Researcher: The target is a class I SAM-dependent methyltransferase from Streptomyces: MIIRTEYAKLYMDTQLNHSSGYFTDADMSLDSAQRAKTEAVLRSCRIRPSMRVLDIGCGWGSTARAAADAYRAEVTGITLSSEQHAYAVARETGRPAGRRVDFRLQRWEEFDEPVDRIICVNAFETFENKESFLPHCRALLPPGGVMVMLAVTAERPIFRVTPKGRVVTLGESAGFDVAVSDSLSAHYARTLELFVENLRRNRAEAVALAGEVEVDKQVAHYAQCAEFLRRGMNDMFEFVFTAR

The starting nanobody, numbered sequentially along its chain, is: QVQLVESGGGLVQAGGSLRLSCAVSGRTFPYLPKGWFRQAPGKEREFVATIRGAAGRTLYADSVKGRFTISRDTAKNMVFLQMNSLKIEDTALYYCAVAERLSRRGMLRPEEYNYWGQGTQVTVSS

The predicted pose of the binder on its target:
Amino acid sequence: MIIRTEYAKLYMDTQLNHSSGYFTDADMSLDSAQRAKTEAVLRSCRIRPSMRVLDIGCGWGSTARAAADAYRAEVTGITLSSEQHAYAVARETGRPAGRRVDFRLQRWEEFDEPVDRIICVNAFETFENKESFLPHCRALLPPGGVMVMLAVTAERPIFRVTPKGRVVTLGESAGFDVAVSDSLSAHYARTLELFVENLRRNRAEAVALAGEVEVDKQVAHYAQCAEFLRRGMNDMFEFVFTAR
Amino acid sequence: QVQLVESGGGLVQAGGSLRLSCAVSGRTFPYLPKGWFRQAPGKEREFVATIRGAAGRTLYADSVKGRFTISRDTAKNMVFLQMNSLKIEDTALYYCAVAERLSRRGMLRPEEYNYWGQGTQVTVSS
């Protein structure tokens, strides 16, 4: 799904994270929850200064920028969305040269440069060729290299997402040791509920940008996804892959 | 341990074709870089072709572009070199190689590869 930047601004946080936030406090704003998620993911990735970091499915660039800013990493962010790419690149012109991210409009299958760390936040779900992803990432990393992936899982194949155990098996077969978090489904459910609340609050502007049919479809979609997460039909985990 | 066994070499007339095969066994991962190199008598081992990654990205030496094609079968852990329009100067011992990771130098140099086969002889006659 291609989301226009001006439309995304109506319901995402101020850094334009389409992914889950982490709600450690009932009173957390969406902005605070998204910052907490970014900090946790980057900490799990064990980034050191001057490491090369690849953000696969980088969105509008928030995680990639945070990695460069907080860890002084050499960061490349890749996306298939021309909207996201244009926004992310434009924002780099106002940033210090030593903190700039290399944002590219590029498929993950075509990325063939060695890196030290990989980040993939709520993008794996969208890949057509999921079985090739982890083997591809292994080839980019040295032994001891780390990849952090935040991904929705489901045990039932009807949702076209990978079961938790299958993600683990794919990672181990590809040459990783795999660690999995406790369930994060409640965090994503809350994130999606806030997206729905924001779209409803900004409905007139959303309709002006995308039309009534598309707005209603997207609100229904996010609400349904949140419900499935709350009922345990889908789940979400952080996977930490360490290259063997 | 990783073992590489090349096959398919032989004697062929100039303008002819050969297909080299390399079977890779042992602990490897399917998208690691694989390459073909060749060495003529009295010369250094030189790059011919490489393939890597999920997209199967390839690079070729200028001397073989348009005539040679590298390919692979990741399920069978094999890599191939189709050689068409062979020339006398293609005469060499051809080596298959596998690396443990991608390098920044494009996989064009022998030192970027960790495992090597014994080679298969290709002889092109006039």

Modeller: All structures and outcomes here are computed rather than measured, with effects on binding inferred from models of the complex.

Researcher: What does R52K, in the nanobody's CDR2, do?

Modeller: It underperforms the starting design in silico. The binder's R52 forms a salt bridge with target D112, whereas lysine hardly reaches it, and binder L102 also loses contact with target E113. The charge is unchanged, so arginine's reach and broad guanidinium group probably matter. We keep arginine.

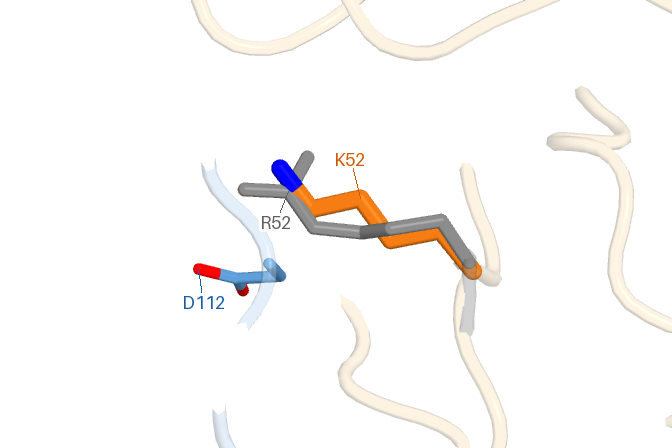
R52K beside target D112, with the old side chain in gray, the new one in orange and target residues in blue. In every panel, a dashed line is a polar contact in that particular model; only those that persist from model to model count as bonds in the text.

Researcher: How does A54S+L102P fare?

Modeller: It underperforms badly in silico, with no reliable binding mode predicted. In CDR2, A54 rests against target H136 and hydrogen-bonds to it through the backbone. In CDR3, L102 lies on target D112, E113 and P114 and makes a backbone hydrogen bond with A139. Proline cannot donate such a bond, but this pair alone cannot show which mutation is responsible. Both are dropped.

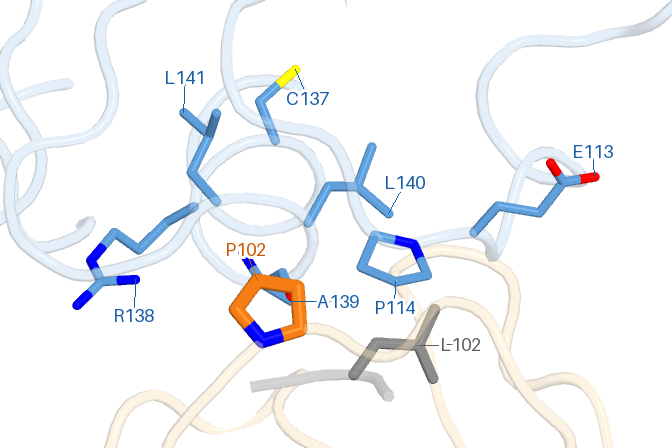
L102P near target E113, P114, A139 and L140, with the variant overlaid on the earlier pose.

Researcher: And L32I+R57N?

Modeller: This pair outperforms the start in silico and becomes the current lead. In CDR2, N57 replaces arginine's salt bridge to target D112 with hydrogen bonds to D112 and the E110 backbone. In CDR1, I32 contacts target A139 more lightly than leucine does. Binder P30 and A55 also settle against target P135 and E110, respectively. A short amide may let CDR2 sit closer, though the credit cannot be divided between the mutations.

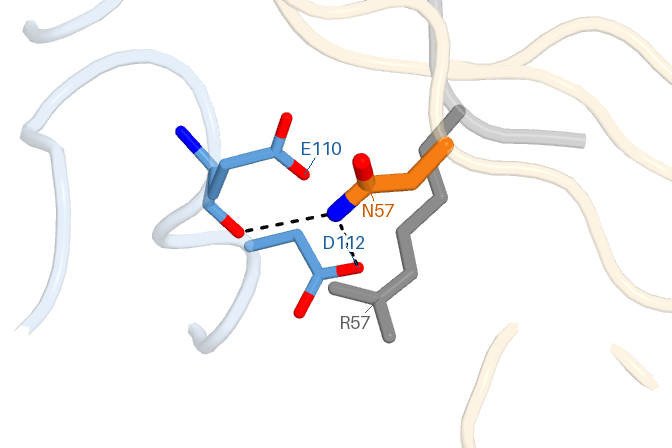
R57N with target E110 and D112.

Researcher: What happens with N57D?

Modeller: In silico it underperforms the current lead by a wide margin, and no dependable pose emerges. Aspartate has nearly asparagine's shape, but it cannot donate hydrogen bonds to target D112 or the E110 backbone, and it brings negative charge to an acidic patch. Arginine and asparagine are both donors, which probably explains why they are accommodated. N57 stays.

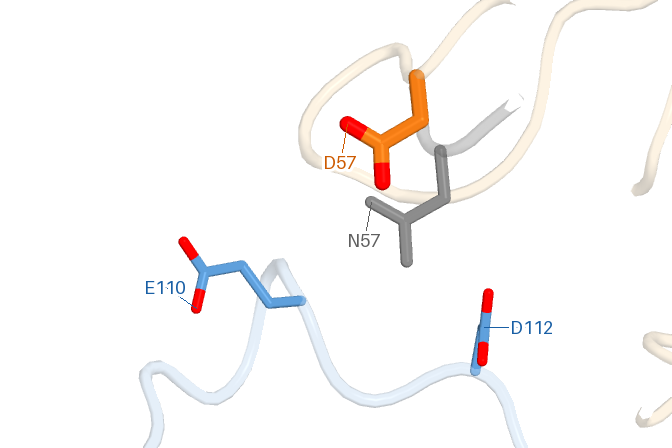
N57D with target E110 and D112.

Researcher: What about Y31Q+N57Y?

Modeller: The pair heavily underperforms in silico and is set aside, with no convincing placement on the target. In CDR1, Y31 hydrogen-bonds to target S132 and lies across the helical residues S132, P135 and H136, a surface glutamine may cover poorly. Tyrosine at 57 puts a bulky ring where a compact amide bonds to target E110 and D112. Either change could be responsible.

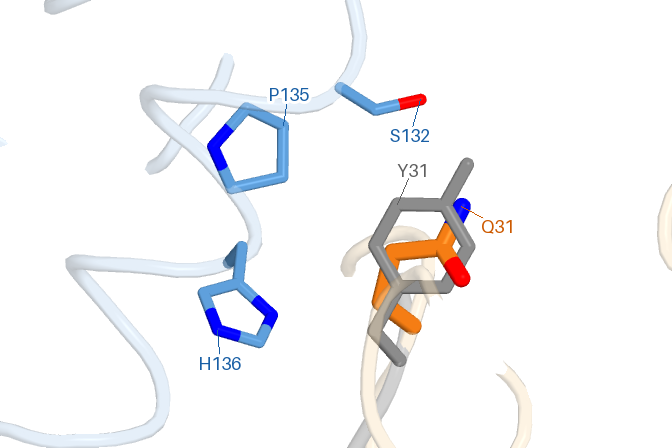
Y31Q with target S132, P135 and H136.

Researcher: How does G53A, in CDR2, compare?

Modeller: It outperforms the current lead in silico and takes its place. Glycine only grazes target H136, while alanine also brushes E109, F111 and D112. Binder L102 gains packing against target L140 and gives up its backbone hydrogen bond to A139. The new contacts at 53 are faint, so the methyl may help by filling a small gap or steadying the loop.

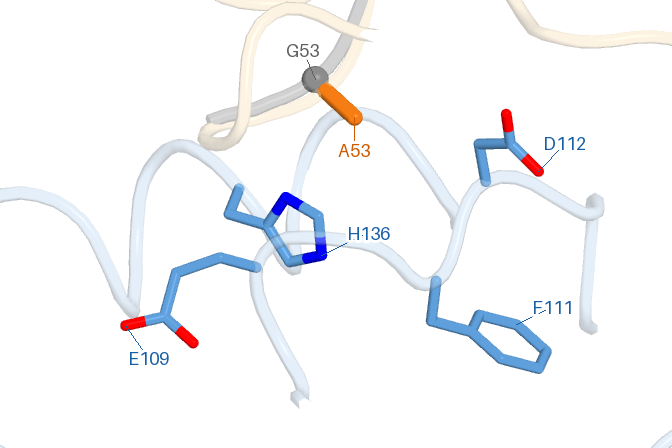
G53A among target E109, F111, D112 and H136.

Researcher: What does L102P do on its own?

Modeller: It underperforms severely in silico, leaving no credible pose, so proline is enough to disrupt the predicted complex. In the current lead, L102 sits against target D112, E113, P114 and L140. Its hydrogen bond to A139 is already absent, so the likelier causes are the loss of leucine's nonpolar reach and a constrained CDR3 backbone. Leucine is retained.

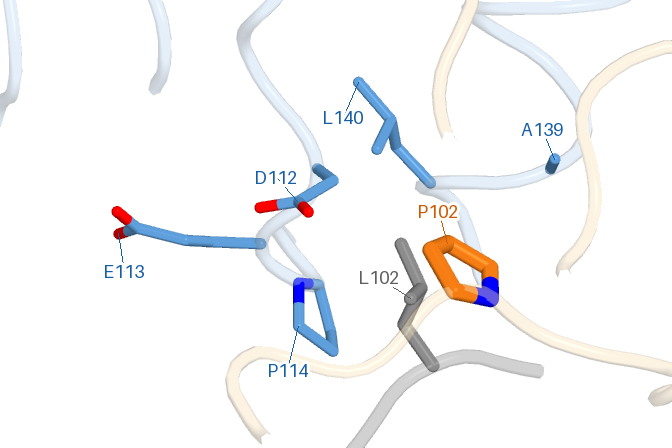
L102P with target D112, E113, P114, A139 and L140.

Researcher: What comes of I32V+R104E?

Modeller: It roughly matches the current lead in silico and is not adopted. Valine packs against target A139, as isoleucine does. In CDR3, R104 contacts target P114 and pairs with E74, but sits near the target's own R52, a like charge. Glutamate gives up P114 and E74 for a salt bridge to that arginine, and binder L102 regains its bond to target A139. These gains and losses may cancel.

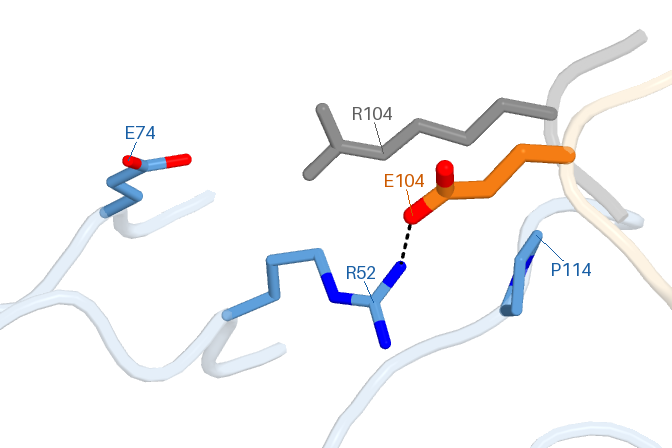
R104E with target R52, E74 and P114.

Researcher: And F29Q+A54Y?

Modeller: That combination underperforms in silico, so the current lead stands. In CDR1, F29 lies on target A174 and G175, whereas glutamine contacts R138 and A174 and hydrogen-bonds to the A174 backbone. Y54 keeps alanine's contacts with target E109 and H136, adds W108, N129 and S132, and hydrogen-bonds to N129. However, binder R52 loses its packing on target D112, and R104 its packing on P114. The added contacts may come at the expense of the overall fit, though neither mutation is isolated.

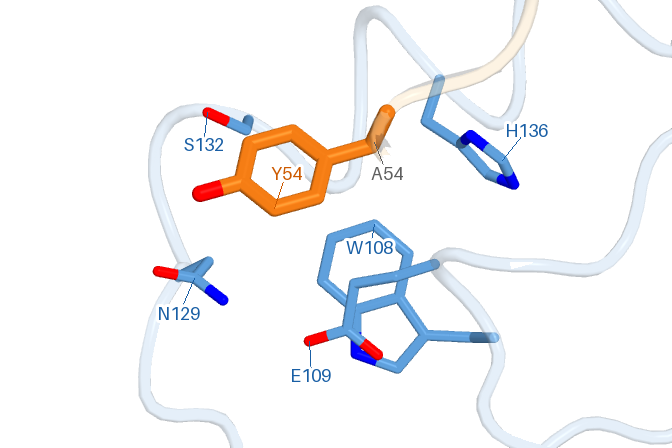
A54Y with target W108, E109, N129, S132 and H136.

Researcher: What is the effect of R104H?

Modeller: It underperforms markedly in silico and is discarded. Histidine holds no stable contact in place of arginine's with target E74 and P114, the nanobody shifts, and binder L102 leaves target L140. Since the variant with glutamate holds level, arginine itself seems dispensable. Perhaps this position needs a flexible, charged side chain that can pair with either target E74 or target R52.

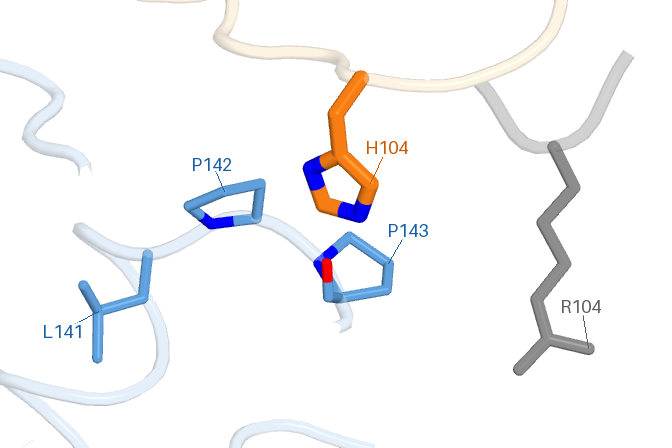
R104H near target L141, P142 and P143, with the earlier binder overlaid on the new pose.

Researcher: How about A55G, in CDR2?

Modeller: In silico, it underperforms the current lead by a long way. A55 nestles against target E109 and E110 and makes a backbone-to-backbone hydrogen bond with E109. Glycine keeps no persistent contact, and binder L102 loses target L140. Removing the methyl probably costs packing and loosens the backbone that forms the bond. Alanine remains.

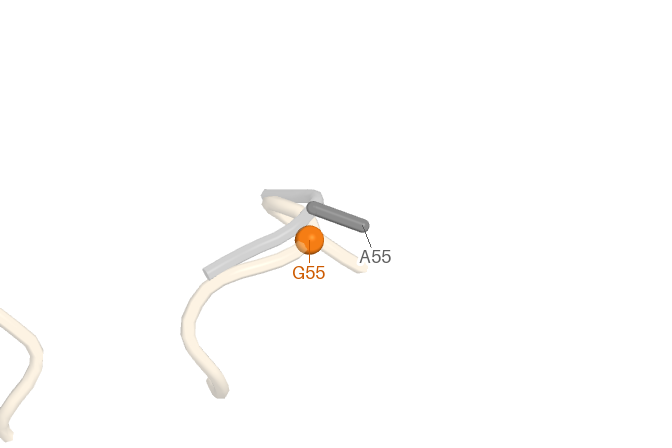
A55G, with the earlier binder overlaid on the new pose and no target residue close enough to draw.

Researcher: What does F29N give?

Modeller: F29N outperforms the current lead in silico and is carried forward. Phenylalanine's packing on target A174 and G175 gives way to a hydrogen bond with the backbone of target P135. Binder P30 and Y31 already lean on that proline, so a short amide may help secure CDR1 to the same helix. The aromatic contact appears dispensable.

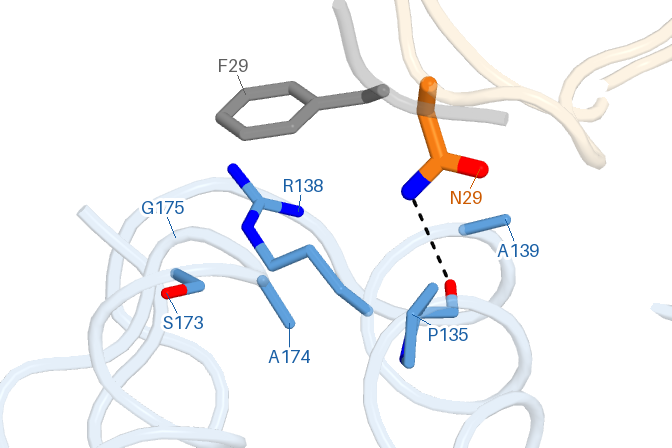
F29N with target P135, R138, A139, A174 and G175.

Researcher: And R101I, in CDR3?

Modeller: It performs on a par with the current lead in silico, so R101 stays. Arginine rests on target P142, while isoleucine only skims P143, and binder L102 picks up contact with target E113. Losing both the charge and the P142 contact makes little difference, which suggests that position 101 is peripheral.

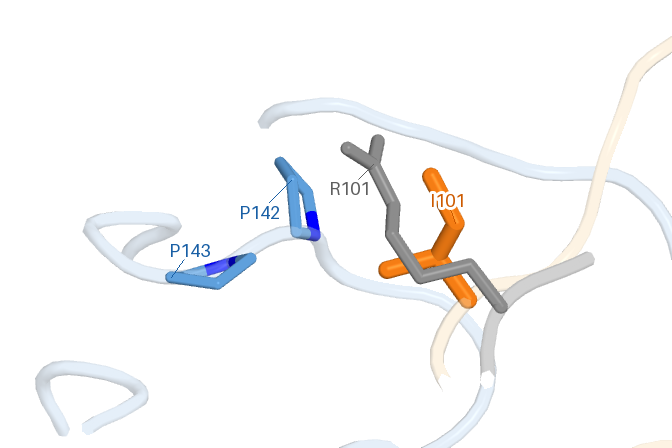
R101I with target P142 and P143.

Researcher: How does A55S turn out?

Modeller: Serine underperforms alanine in silico and is not kept. It preserves the packing on target E109 and E110 and the backbone bond to E109, and even adds another hydrogen bond to that residue's backbone. The local contacts do not explain the result, although binder L102 again loses target L140. Taken with glycine, this suggests that a plain methyl suits the spot.

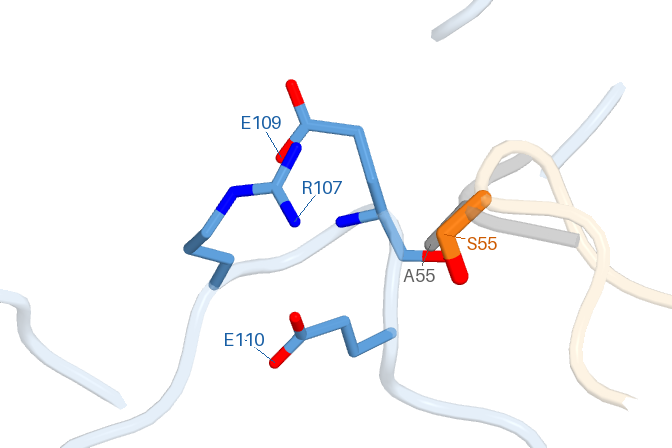
A55S with target R107, E109 and E110.

Researcher: What about N29T+A53G?

Modeller: Together they underperform sharply in silico. Threonine loses the hydrogen bond to target P135 and only brushes R138 and A174. Glycine retreats to a faint contact with target H136, and binder L102 trades its packing on target L140 for the backbone bond to A139. Both mutations remove features from earlier gains, but their shares are unknown. The current lead is unchanged.

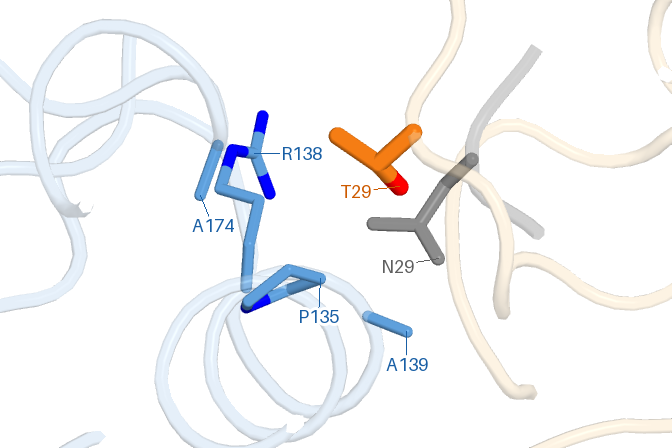
N29T with target P135, R138, A139 and A174.

Researcher: Which design is best overall?

Modeller: The one carrying F29N+L32I+G53A+R57N, which far outperforms the start in silico and has a confidently predicted interface: QVQLVESGGGLVQAGGSLRLSCAVSGRTNPYIPKGWFRQAPGKEREFVATIRAAAGNTLYADSVKGRFTISRDTAKNMVFLQMNSLKIEDTALYYCAVAERLSRRGMLRPEEYNYWGQGTQVTVSS

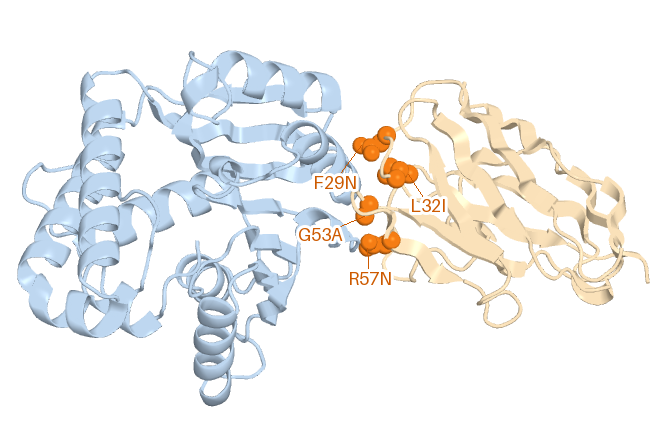
The final complex, with the target in pale blue, the binder in pale orange and side chains that differ from the start as orange spheres.

Researcher: What does this target want from a binder?

Modeller: The predictions favor a close fit to two neighbouring surfaces. At the target's acidic stretch from E109 to D112, they favor arginine at binder position 52 for the salt bridge, asparagine at 57 for hydrogen bonds, and alanines at 53 and 55. A54 fits against target W108, E109 and H136, though its replacements appear only in pairs.

Along the target helix from S132 to L140, they favor asparagine at binder position 29, with P30 and Y31 covering target P135 and an aliphatic residue at 32 beside A139. Binder L102 links the two surfaces by contacting target D112, P114 and L140, and the L140 contact disappears in several underperforming variants. Position 101 looks more permissive, and 104 appears to accept either charge.

The predictions disfavor lysine at 52, glycine or serine at 55, aspartate at 57, proline at 102 and histidine at 104. Extra contacts or hydrogen bonds alone do not ensure better predicted binding, and they seem most useful when the rest of the interface stays seated.